# A nanobody against the UPF0235 protein LVY65_04960

## The starting interface

The starting design was a 118-residue nanobody (VHH) that lay across strands and neighboring loops of the UPF0235 protein LVY65_04960 from Sphingomonas. All structures and outcomes here were computed, and none has been tested experimentally.

Target sequence, possibly one domain of the protein: MKRPDAGCAIAIRVTTRSSKPGIGDWRKDADGREELEIRVSAAPTDGEANAAVIKLLAKKLGIPRSSIEIVSGESSRHKRIALAIDEAELRTRLS

Starting nanobody: QVQLVQSGGGLVQAGGSLRLSCAASVRLLFAFDTGWYRQAPGKQRELVADISSSGTTNYADSGKGRFTISRDNAKNTVYLQMNRLKPEDTAVYYCHAFLNVFGEFDAWGQGTQVTVSS

Co-folded model of the target and the binder:
Amino acid sequence: MKRPDAGCAIAIRVTTRSSKPGIGDWRKDADGREELEIRVSAAPTDGEANAAVIKLLAKKLGIPRSSIEIVSGESSRHKRIALAIDEAELRTRLS
Amino acid sequence: QVQLVQSGGGLVQAGGSLRLSCAASVRLLFAFDTGWYRQAPGKQRELVADISSSGTTNYADSGKGRFTISRDNAKNTVYLQMNRLKPEDTAVYYCHAFLNVFGEFDAWGQGTQVTVSS
Repeated sequence: MKRPDAGCAIAIRVTTRSSKPGIGDWRKDADGREELEIRVSAAPTDGEANAAVIKLLAKKLGIPRSSIEIVSGESSRHKRIALAIDEAELRTRLS
Repeated sequence: QVQLVQSGGGLVQAGGSLRLSCAASVRLLFAFDTGWYRQAPGKQRELVADISSSGTTNYADSGKGRFTISRDNAKNTVYLQMNRLKPEDTAVYYCHAFLNVFGEFDAWGQGTQVTVSS
């Protein structure tokens, strides 16, 4: 797989203070747009929850944390994440 | 918050060249669809060129064959190389970055004037 110039973005919905931390399922809204559910045990303090989200994604995807960037929604449970990985590969690794 | 800072515009004689630059505040700009738009006085803003997150380029007919969009992922910068400029290319040029995800998000650069004298 070759994609030094390729990346993707996903939308996520974060649940904080979860007793079952982990990466959940894709959910679709009424318009068919997808949001990945992510649960973290961290408090809703944005710095802690955001760090936990990046750590979980990095681990699940097998990529460095520097390849993951929250680009929107740093203070919201609805976040947009840019990633240095091809979208098809991201979908495969999250399945 | 995504910020886009443009440079490279100015006054140029017909037949000349300019390179526009757009530097982003995000580390992973290549995850965005990015592009250039322009707006001449009294006209609507129109697409000039774009490059997708996968690297696919698209050009409006007005600049096809003369304009080249590119990006430097290490510098988080998108460029528009404009060759064989014509007076009708005179406009304010805007860079644009877009994510087509839930709650669609976009950012615009501040605009740069390009003036092509005959």

Residues are numbered sequentially along each chain, without an antibody numbering scheme. The binder's CDR1 loop ran beside the target strand carrying Ile68 and Glu69 and reached over to Ala6, Gly7 and Ala82 to Ala84. Its CDR3 loop covered the target's Ala9 to Ala11, near Arg33 and Arg80. Each round was compared with the incumbent, the best design up to that point.

## The CDR1 contacts

Round 1 changed the binder's alanine 31 to leucine. The alanine had rested against the target's Gly7 and Ala82. Binding-wise, the variant was predicted to be impaired, and it was dropped. Leucine touched the same residues, while the binder's Leu28 lost its packing against the target's Ser67, Ile68 and Glu69. In this background, the extra bulk may have nudged the loop.

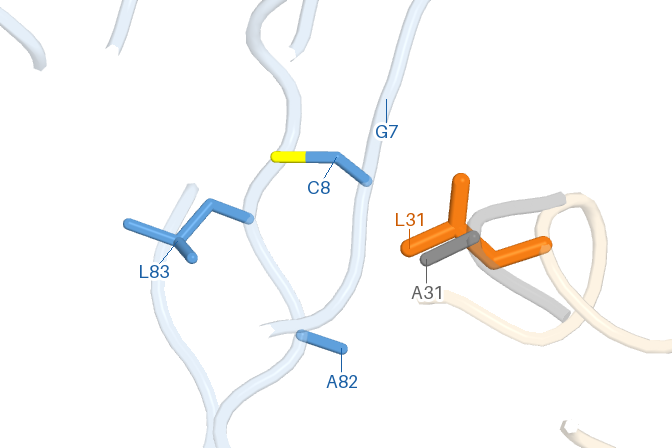
Alanine 31 (gray, the old side chain) to leucine (orange, the new), with target Gly7, Cys8, Ala82 and Leu83 in blue. Dashes in these pictures mark polar contacts in a single prediction; the text goes by what most predictions agree on, which may be fewer bonds.

Round 2 changed the binder's arginine 27 to serine. The arginine had hydrogen-bonded to the backbone of the target's Ser66 and Ile68, and its own backbone had bonded to Glu69. The predicted binding outlook was negative, so arginine stayed. No reliable pose emerged, but serine is probably too short to reach the backbone groups that arginine held.

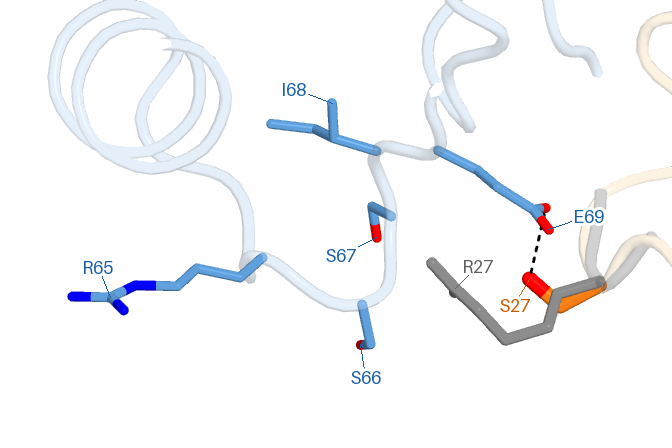
Arginine 27 to serine, with target Ser66, Ile68 and Glu69.

## The tip of CDR3

Round 3 changed the binder's phenylalanine 102 to proline. Phenylalanine had lain against the target's Ala11, Asp29, Arg33 and Glu35, with a backbone hydrogen bond to Arg80. Predicted binding with proline improved, and the variant became the incumbent. Proline touched the target's Ala11, Arg33 and Glu34 and gave up the hydrogen bond. Its ring restricts the backbone and may have steadied the turn, while a large aromatic may have gained little among charged neighbors.

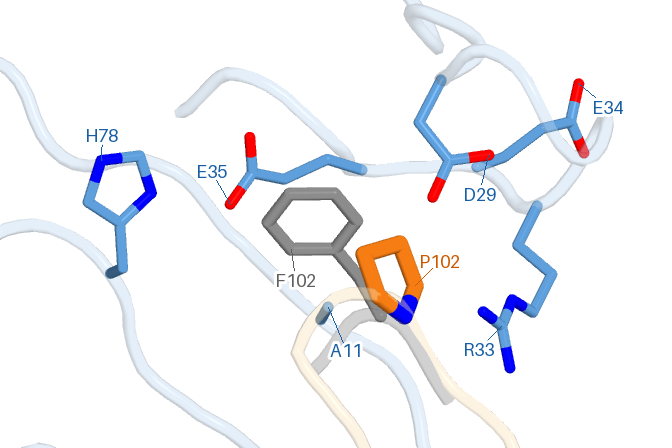
Phenylalanine 102 to proline, with target Ala11, Asp29, Arg33, Glu34 and Glu35.

Round 4 changed the binder's valine 101 to proline. Valine had covered the target's Ala9, Ile10, Ala11 and Arg80. Binding-wise, the model judged this variant severely impaired, and valine was kept. Proline only grazed the target's Arg80, and the binder's Val26, Ala31 and Leu99 lost contacts too, although its Arg71 gained a hydrogen bond to the target's Asp5 backbone. Consecutive prolines probably bent the loop away from the strand.

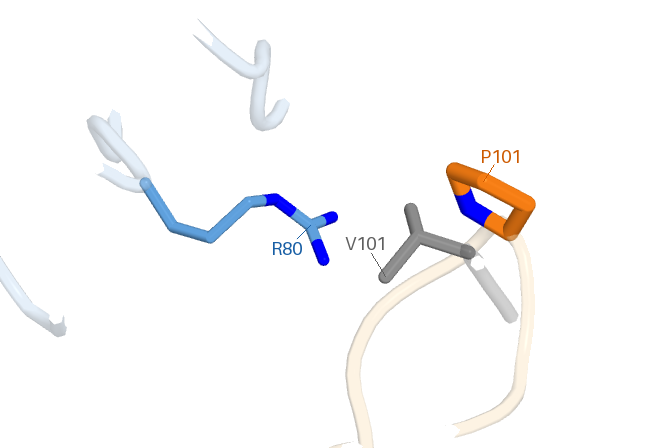
Valine 101 to proline near target Arg80, with the old binder laid onto the new pose.

## CDR1 beside the target's Gly7

Round 5 changed the binder's alanine 31 to isoleucine. In the incumbent, alanine touched the target's Gly7, Cys8 and Ala82. The computed binding outlook was roughly neutral, and the incumbent stood. Isoleucine also reached the target's Leu83, and the binder's Gln1 gained a backbone hydrogen bond to the target's Glu74. However, the binder's Leu28 left the target's Ser67, and its Glu104 lost a salt bridge to the target's Arg33. Gains and losses may have canceled.

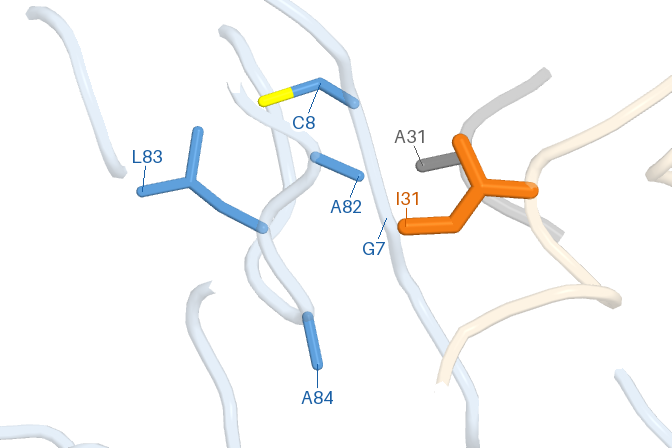
Alanine 31 to isoleucine, with target Gly7, Cys8, Ala82 and Leu83.

## CDR3 near the target's arginines

Round 6 changed the binder's glutamate 104 to lysine. Glutamate had formed the salt bridge with the target's Arg33. Predicted binding with lysine held about level, and the replacement was not adopted. Lysine merely brushed the target's Arg33 and Arg80. Since reversing the charge cost so little, the bridge was probably worth little, as is common for ion pairs exposed to water.

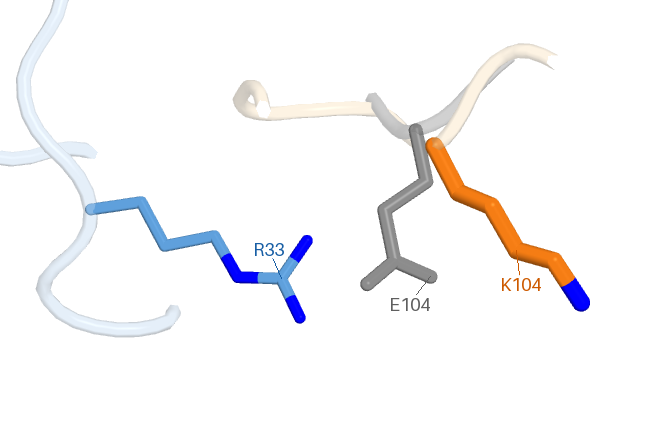
Glutamate 104 to lysine, with target Arg33.

Round 7 changed the binder's phenylalanine 105 to tyrosine. The ring had sat against the target's Ser72 and Arg80. Binding-wise, the variant was predicted to be improved, and it became the incumbent. Tyrosine kept only the Ser72 contact, and the binder's Phe30 lost touch with the target's Asp5. A hydroxyl might suit this polar edge, but the contacts did not explain the gain.

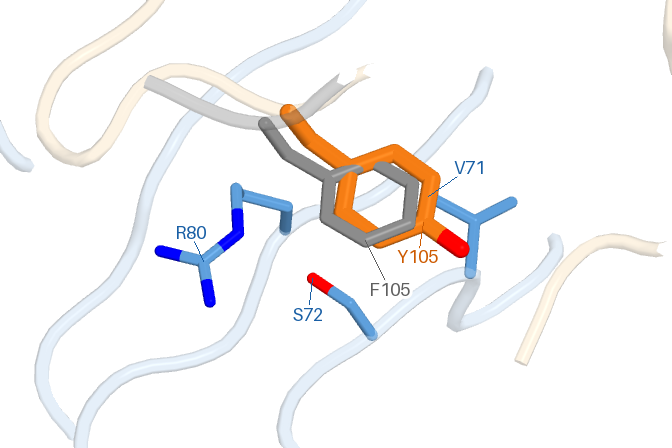
Phenylalanine 105 to tyrosine, with target Val71, Ser72 and Arg80.

## Across both loops

Round 8 changed the binder's alanine 31 to leucine, asparagine 100 to lysine and glutamate 104 to glycine. Alanine had touched the target's Gly7, Cys8 and Ala82, asparagine had grazed Arg33, and glutamate had paired with that arginine. The predicted binding outlook was positive, and all three replacements entered the incumbent.

Leucine lay against the target's Gly7 and Ala82, lysine skimmed Ala9, and glycine made a backbone hydrogen bond to Arg80. The binder's Leu28 lost the target's Ser67 and Ile68, and its Phe30 lost the target's Ala6. Glycine's flexibility may have let the backbone approach Arg80, but this round could not assign credit to any one replacement.

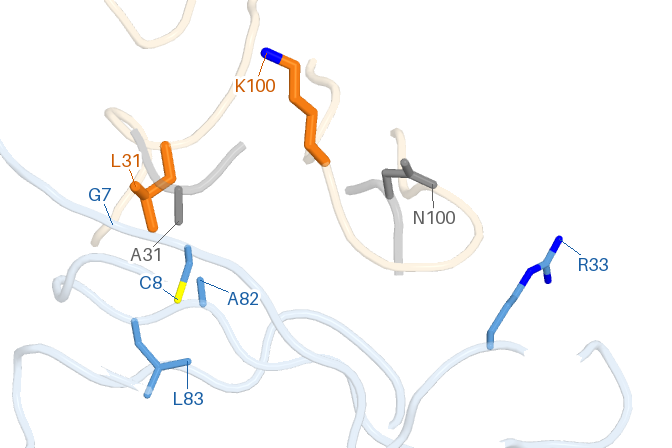
Alanine 31 to leucine and asparagine 100 to lysine, with target Gly7, Arg33 and Ala82.

Round 9 changed the binder's valine 101 to threonine, proline 102 to lysine and glycine 104 to phenylalanine. Valine had covered the target's Ala9, Ile10 and Arg80, proline had met Ala11 and Arg33, and glycine had bonded to Arg80. Modelled binding with these replacements worsened sharply, and none was kept. Threonine retained only the target's Ala9, while lysine and phenylalanine made glancing contact with Glu87 and Arg80, respectively. Added polarity, bulk and a looser turn could all have helped unseat CDR3.

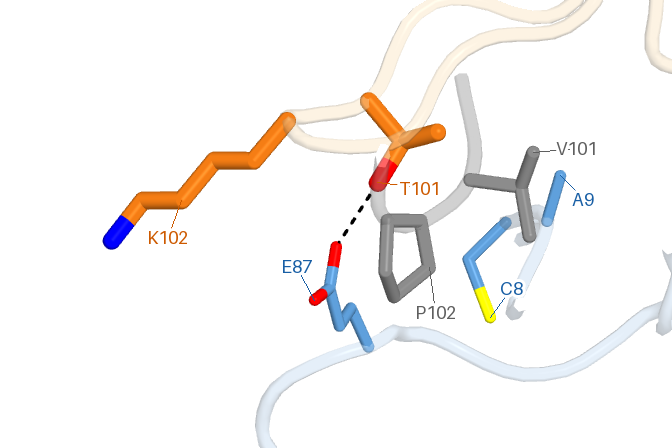
Valine 101 to threonine and proline 102 to lysine near target Cys8, Ala9 and Glu87, with the old binder laid onto the new pose.

## CDR1 along the target's strands

Round 10 changed the binder's leucine 31 to alanine, its original residue. Leucine had rested on the target's Gly7 and Ala82. Binding-wise, the variant was computed to be impaired, so leucine stayed. Alanine kept the same partners, and the binder's Leu28 and Phe30 regained the contacts lost in round 8, while its Leu99 lost the target's Val71. Leucine therefore helped here, although it had hurt in round 1. Its value apparently depended on the accompanying CDR3, in a way the contacts did not make clear.

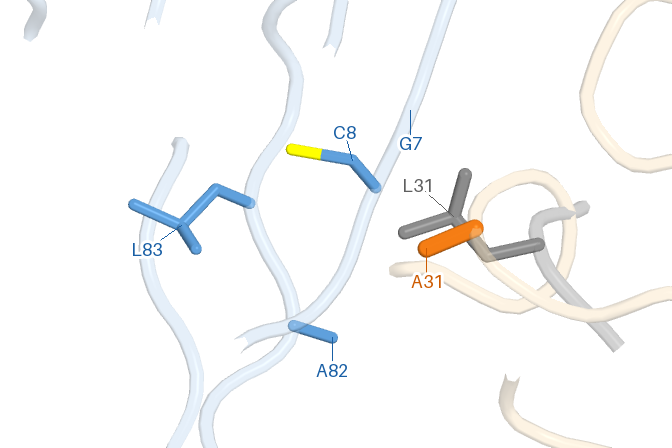
Leucine 31 to alanine, with target Gly7, Cys8, Ala82 and Leu83.

Round 11 changed the binder's arginine 27 to isoleucine. Besides bonding to the backbone of the target's Ser66 and Ile68, arginine by now formed a salt bridge with Glu69. The modelled binding outlook was negative, and arginine remained. Isoleucine still lay against the target's Ser66 and Glu69 and kept the backbone bond to Glu69, but lost the side-chain hydrogen bonds and the bridge. Together with the serine result, this suggested that arginine's long reach and charged tip mattered.

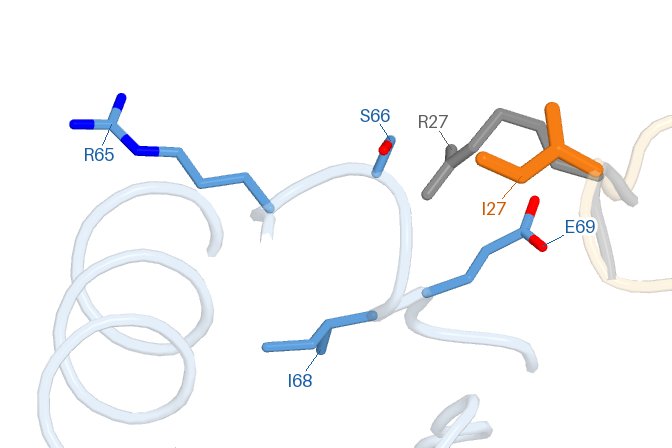
Arginine 27 to isoleucine, with target Ser66, Ile68 and Glu69.

## The CDR3 turn

Round 12 changed the binder's proline 102 to arginine, glycine 104 to arginine and tyrosine 105 to lysine. Proline had touched the target's Ala11 and Arg33, glycine had bonded to Arg80, and tyrosine had met Ser72. Predicted binding with this combination worsened greatly, and it was discarded. The model could not place the binder with confidence. Clustered positive charge may have been repelled by the target's arginines, though a single lysine at 104 had been tolerated. Losing the turn's proline and glycine was another possible cause.

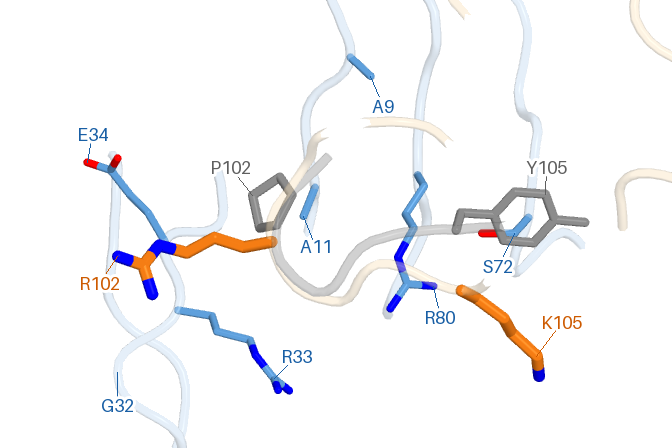
Proline 102 to arginine and tyrosine 105 to lysine, with target Ala11, Arg33, Ser72 and Arg80.

## CDR1 together with CDR3

Round 13 changed the binder's arginine 27 to tyrosine, leucine 28 to valine and proline 102 to arginine. Arginine had held the target's Ser66, Ile68 and Glu69, leucine had packed against Glu69, Ala82 and Leu83, and proline had met Ala11 and Arg33. Binding-wise, the variant was predicted to be heavily impaired, and the incumbent stood. No dependable pose was found. Both loops may have lost their grip at once, and the replacements could not be judged separately.

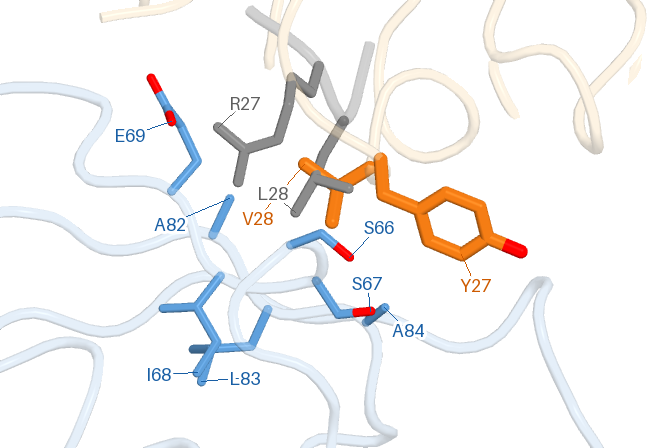
Arginine 27 to tyrosine and leucine 28 to valine, with target Ser66, Glu69, Ala82 and Leu83.

Round 14 changed the binder's arginine 27 to lysine, phenylalanine 30 to threonine and leucine 99 to methionine. Arginine had gripped the target's Ser66, Ile68 and Glu69, phenylalanine had lain against Asp5 and Ala84, and leucine had spanned Ala9 and Val71. The computed binding outlook was strongly negative, and nothing was carried forward. The pose was again uncertain. Lysine keeps the charge but lacks arginine's broad hydrogen-bonding head, and threonine covers less surface than a ring, so either could have contributed, as could the more flexible methionine.

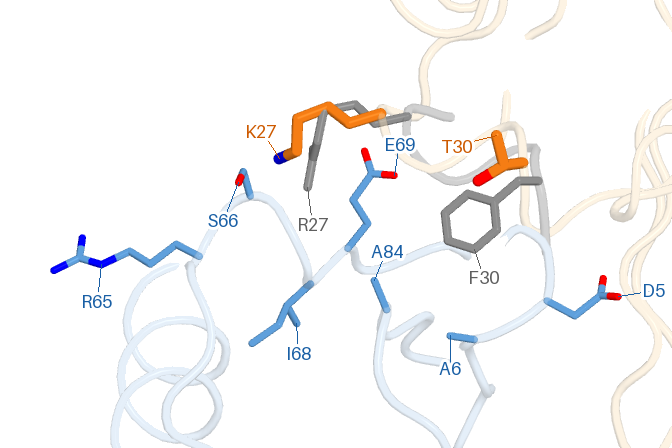
Arginine 27 to lysine and phenylalanine 30 to threonine, with target Asp5, Ser66, Glu69 and Ala84.

## The flanks of CDR1

Round 15 changed the binder's phenylalanine 30 to glutamate. The ring had contacted the target's Asp5 and Ala84. Predicted binding with glutamate worsened markedly, and phenylalanine stayed. Glutamate only brushed the target's Arg3 and Pro4. The binder's Leu28 also lost the target's Leu83, and its Gly104 lost the bond to the target's Arg80. Trading a nonpolar ring for a negative charge near Asp5 probably loosened the wider interface.

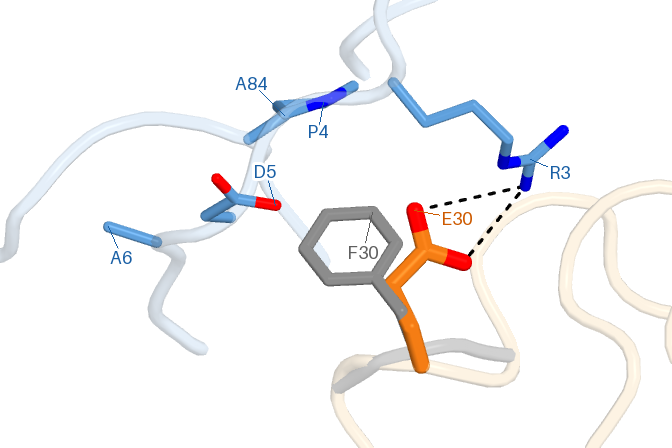
Phenylalanine 30 to glutamate, with target Arg3, Pro4, Asp5 and Ala84.

Round 16 changed the binder's valine 26 to asparagine. Valine had leaned against the target's Glu69. Binding-wise, the model found the variant badly impaired, and it was set aside. Asparagine hydrogen-bonded to that glutamate, as did the backbone of the binder's Gln1 and Val2, but the pose shifted. The binder's Arg27 exchanged its hydrogen bonds to the target's Ser66, Ile68 and Glu69 for a backbone pairing with Ser66. The new bonds apparently came at the expense of a more useful arrangement.

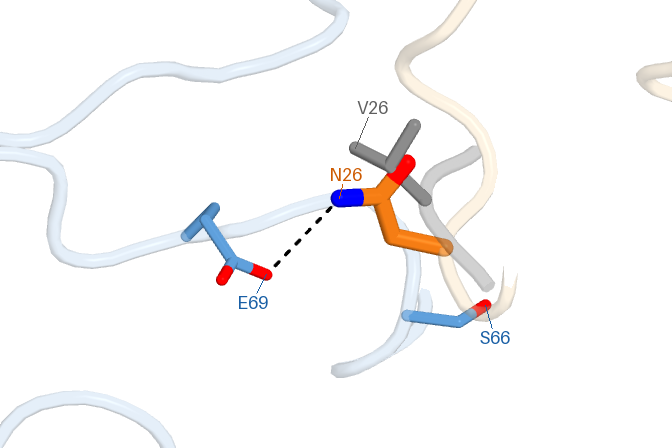
Valine 26 to asparagine near target Ser66 and Glu69, with the old binder laid onto the new pose.

## The middle of each loop

Round 17 changed the binder's leucine 28 to glutamate, lysine 100 to valine and glycine 103 to asparagine. Leucine had packed against the target's Glu69, Ala82 and Leu83, with a backbone bond to Glu69. Lysine had skimmed the target's Ala9, and glycine had grazed Arg33 and Arg80. The predicted binding outlook was very negative, and the incumbent was retained. No trustworthy pose resulted. An acid on a largely nonpolar patch beside Glu69 was a plausible cause, but the CDR3 replacements may have shared responsibility.

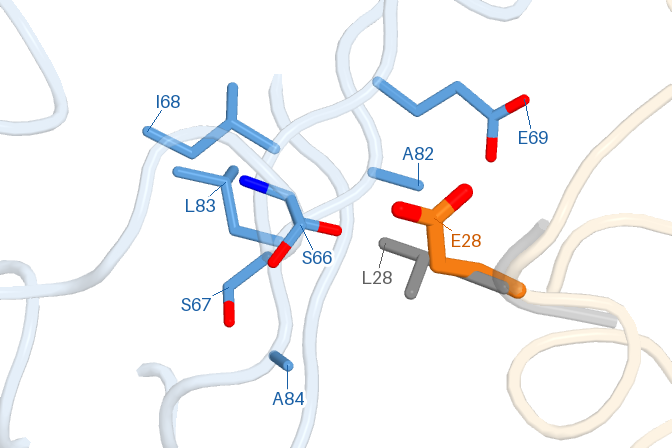
Leucine 28 to glutamate near target Glu69, Ala82 and Leu83, with the variant laid onto the earlier design's pose.

## What the target wants from a binder

The best design came from round 8 and carried Leu31, Lys100, Pro102, Gly104 and Tyr105. It was predicted to bind far better than the starting design, with a confidently modelled interface.

Final nanobody: QVQLVQSGGGLVQAGGSLRLSCAASVRLLFLFDTGWYRQAPGKQRELVADISSSGTTNYADSGKGRFTISRDNAKNTVYLQMNRLKPEDTAVYYCHAFLKVPGGYDAWGQGTQVTVSS

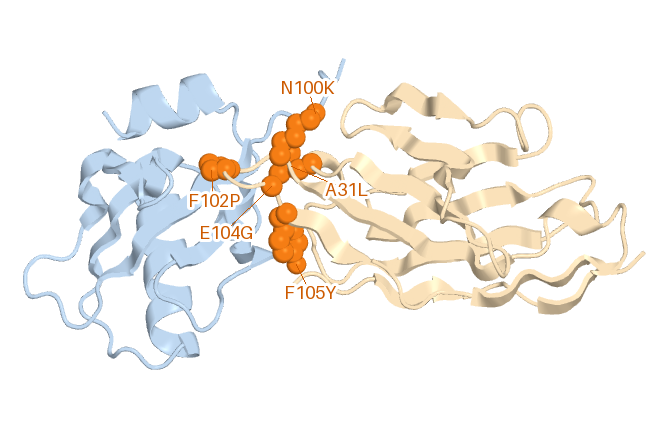
The final complex, with the target pale blue, the binder pale orange and side chains that differ from the start as orange spheres.

In CDR1, the predictions favored arginine at binder position 27, reaching the backbone of the target's Ser66 and Ile68 and pairing with Glu69. They favored nonpolar neighbors around it: Val26 against the target's Glu69, Phe30 against Ala84, and probably Leu28 against Ala82 and Leu83, though position 28 was never changed alone. Leucine at 31, over the target's Gly7 and Ala82, was preferred to alanine only alongside the revised CDR3.

In CDR3, they favored Val101 on the target's Ala9 and Ile10, a compact Pro102 by Ala11 and Arg33, and Tyr105 beside Ser72. The binder's Leu99, Lys100 and Gly104 belonged to the best design but were never tested individually, and a salt bridge to the target's Arg33 appeared dispensable.

The predictions argued against replacing the binder's Arg27, and against asparagine at 26, an acid at 30 or proline at 101. Combinations that put long basic side chains into the CDR3 turn also fared poorly. Overall, they favored a compact CDR3 and an undisturbed CDR1 grip over extra hydrogen bonds that shifted the pose.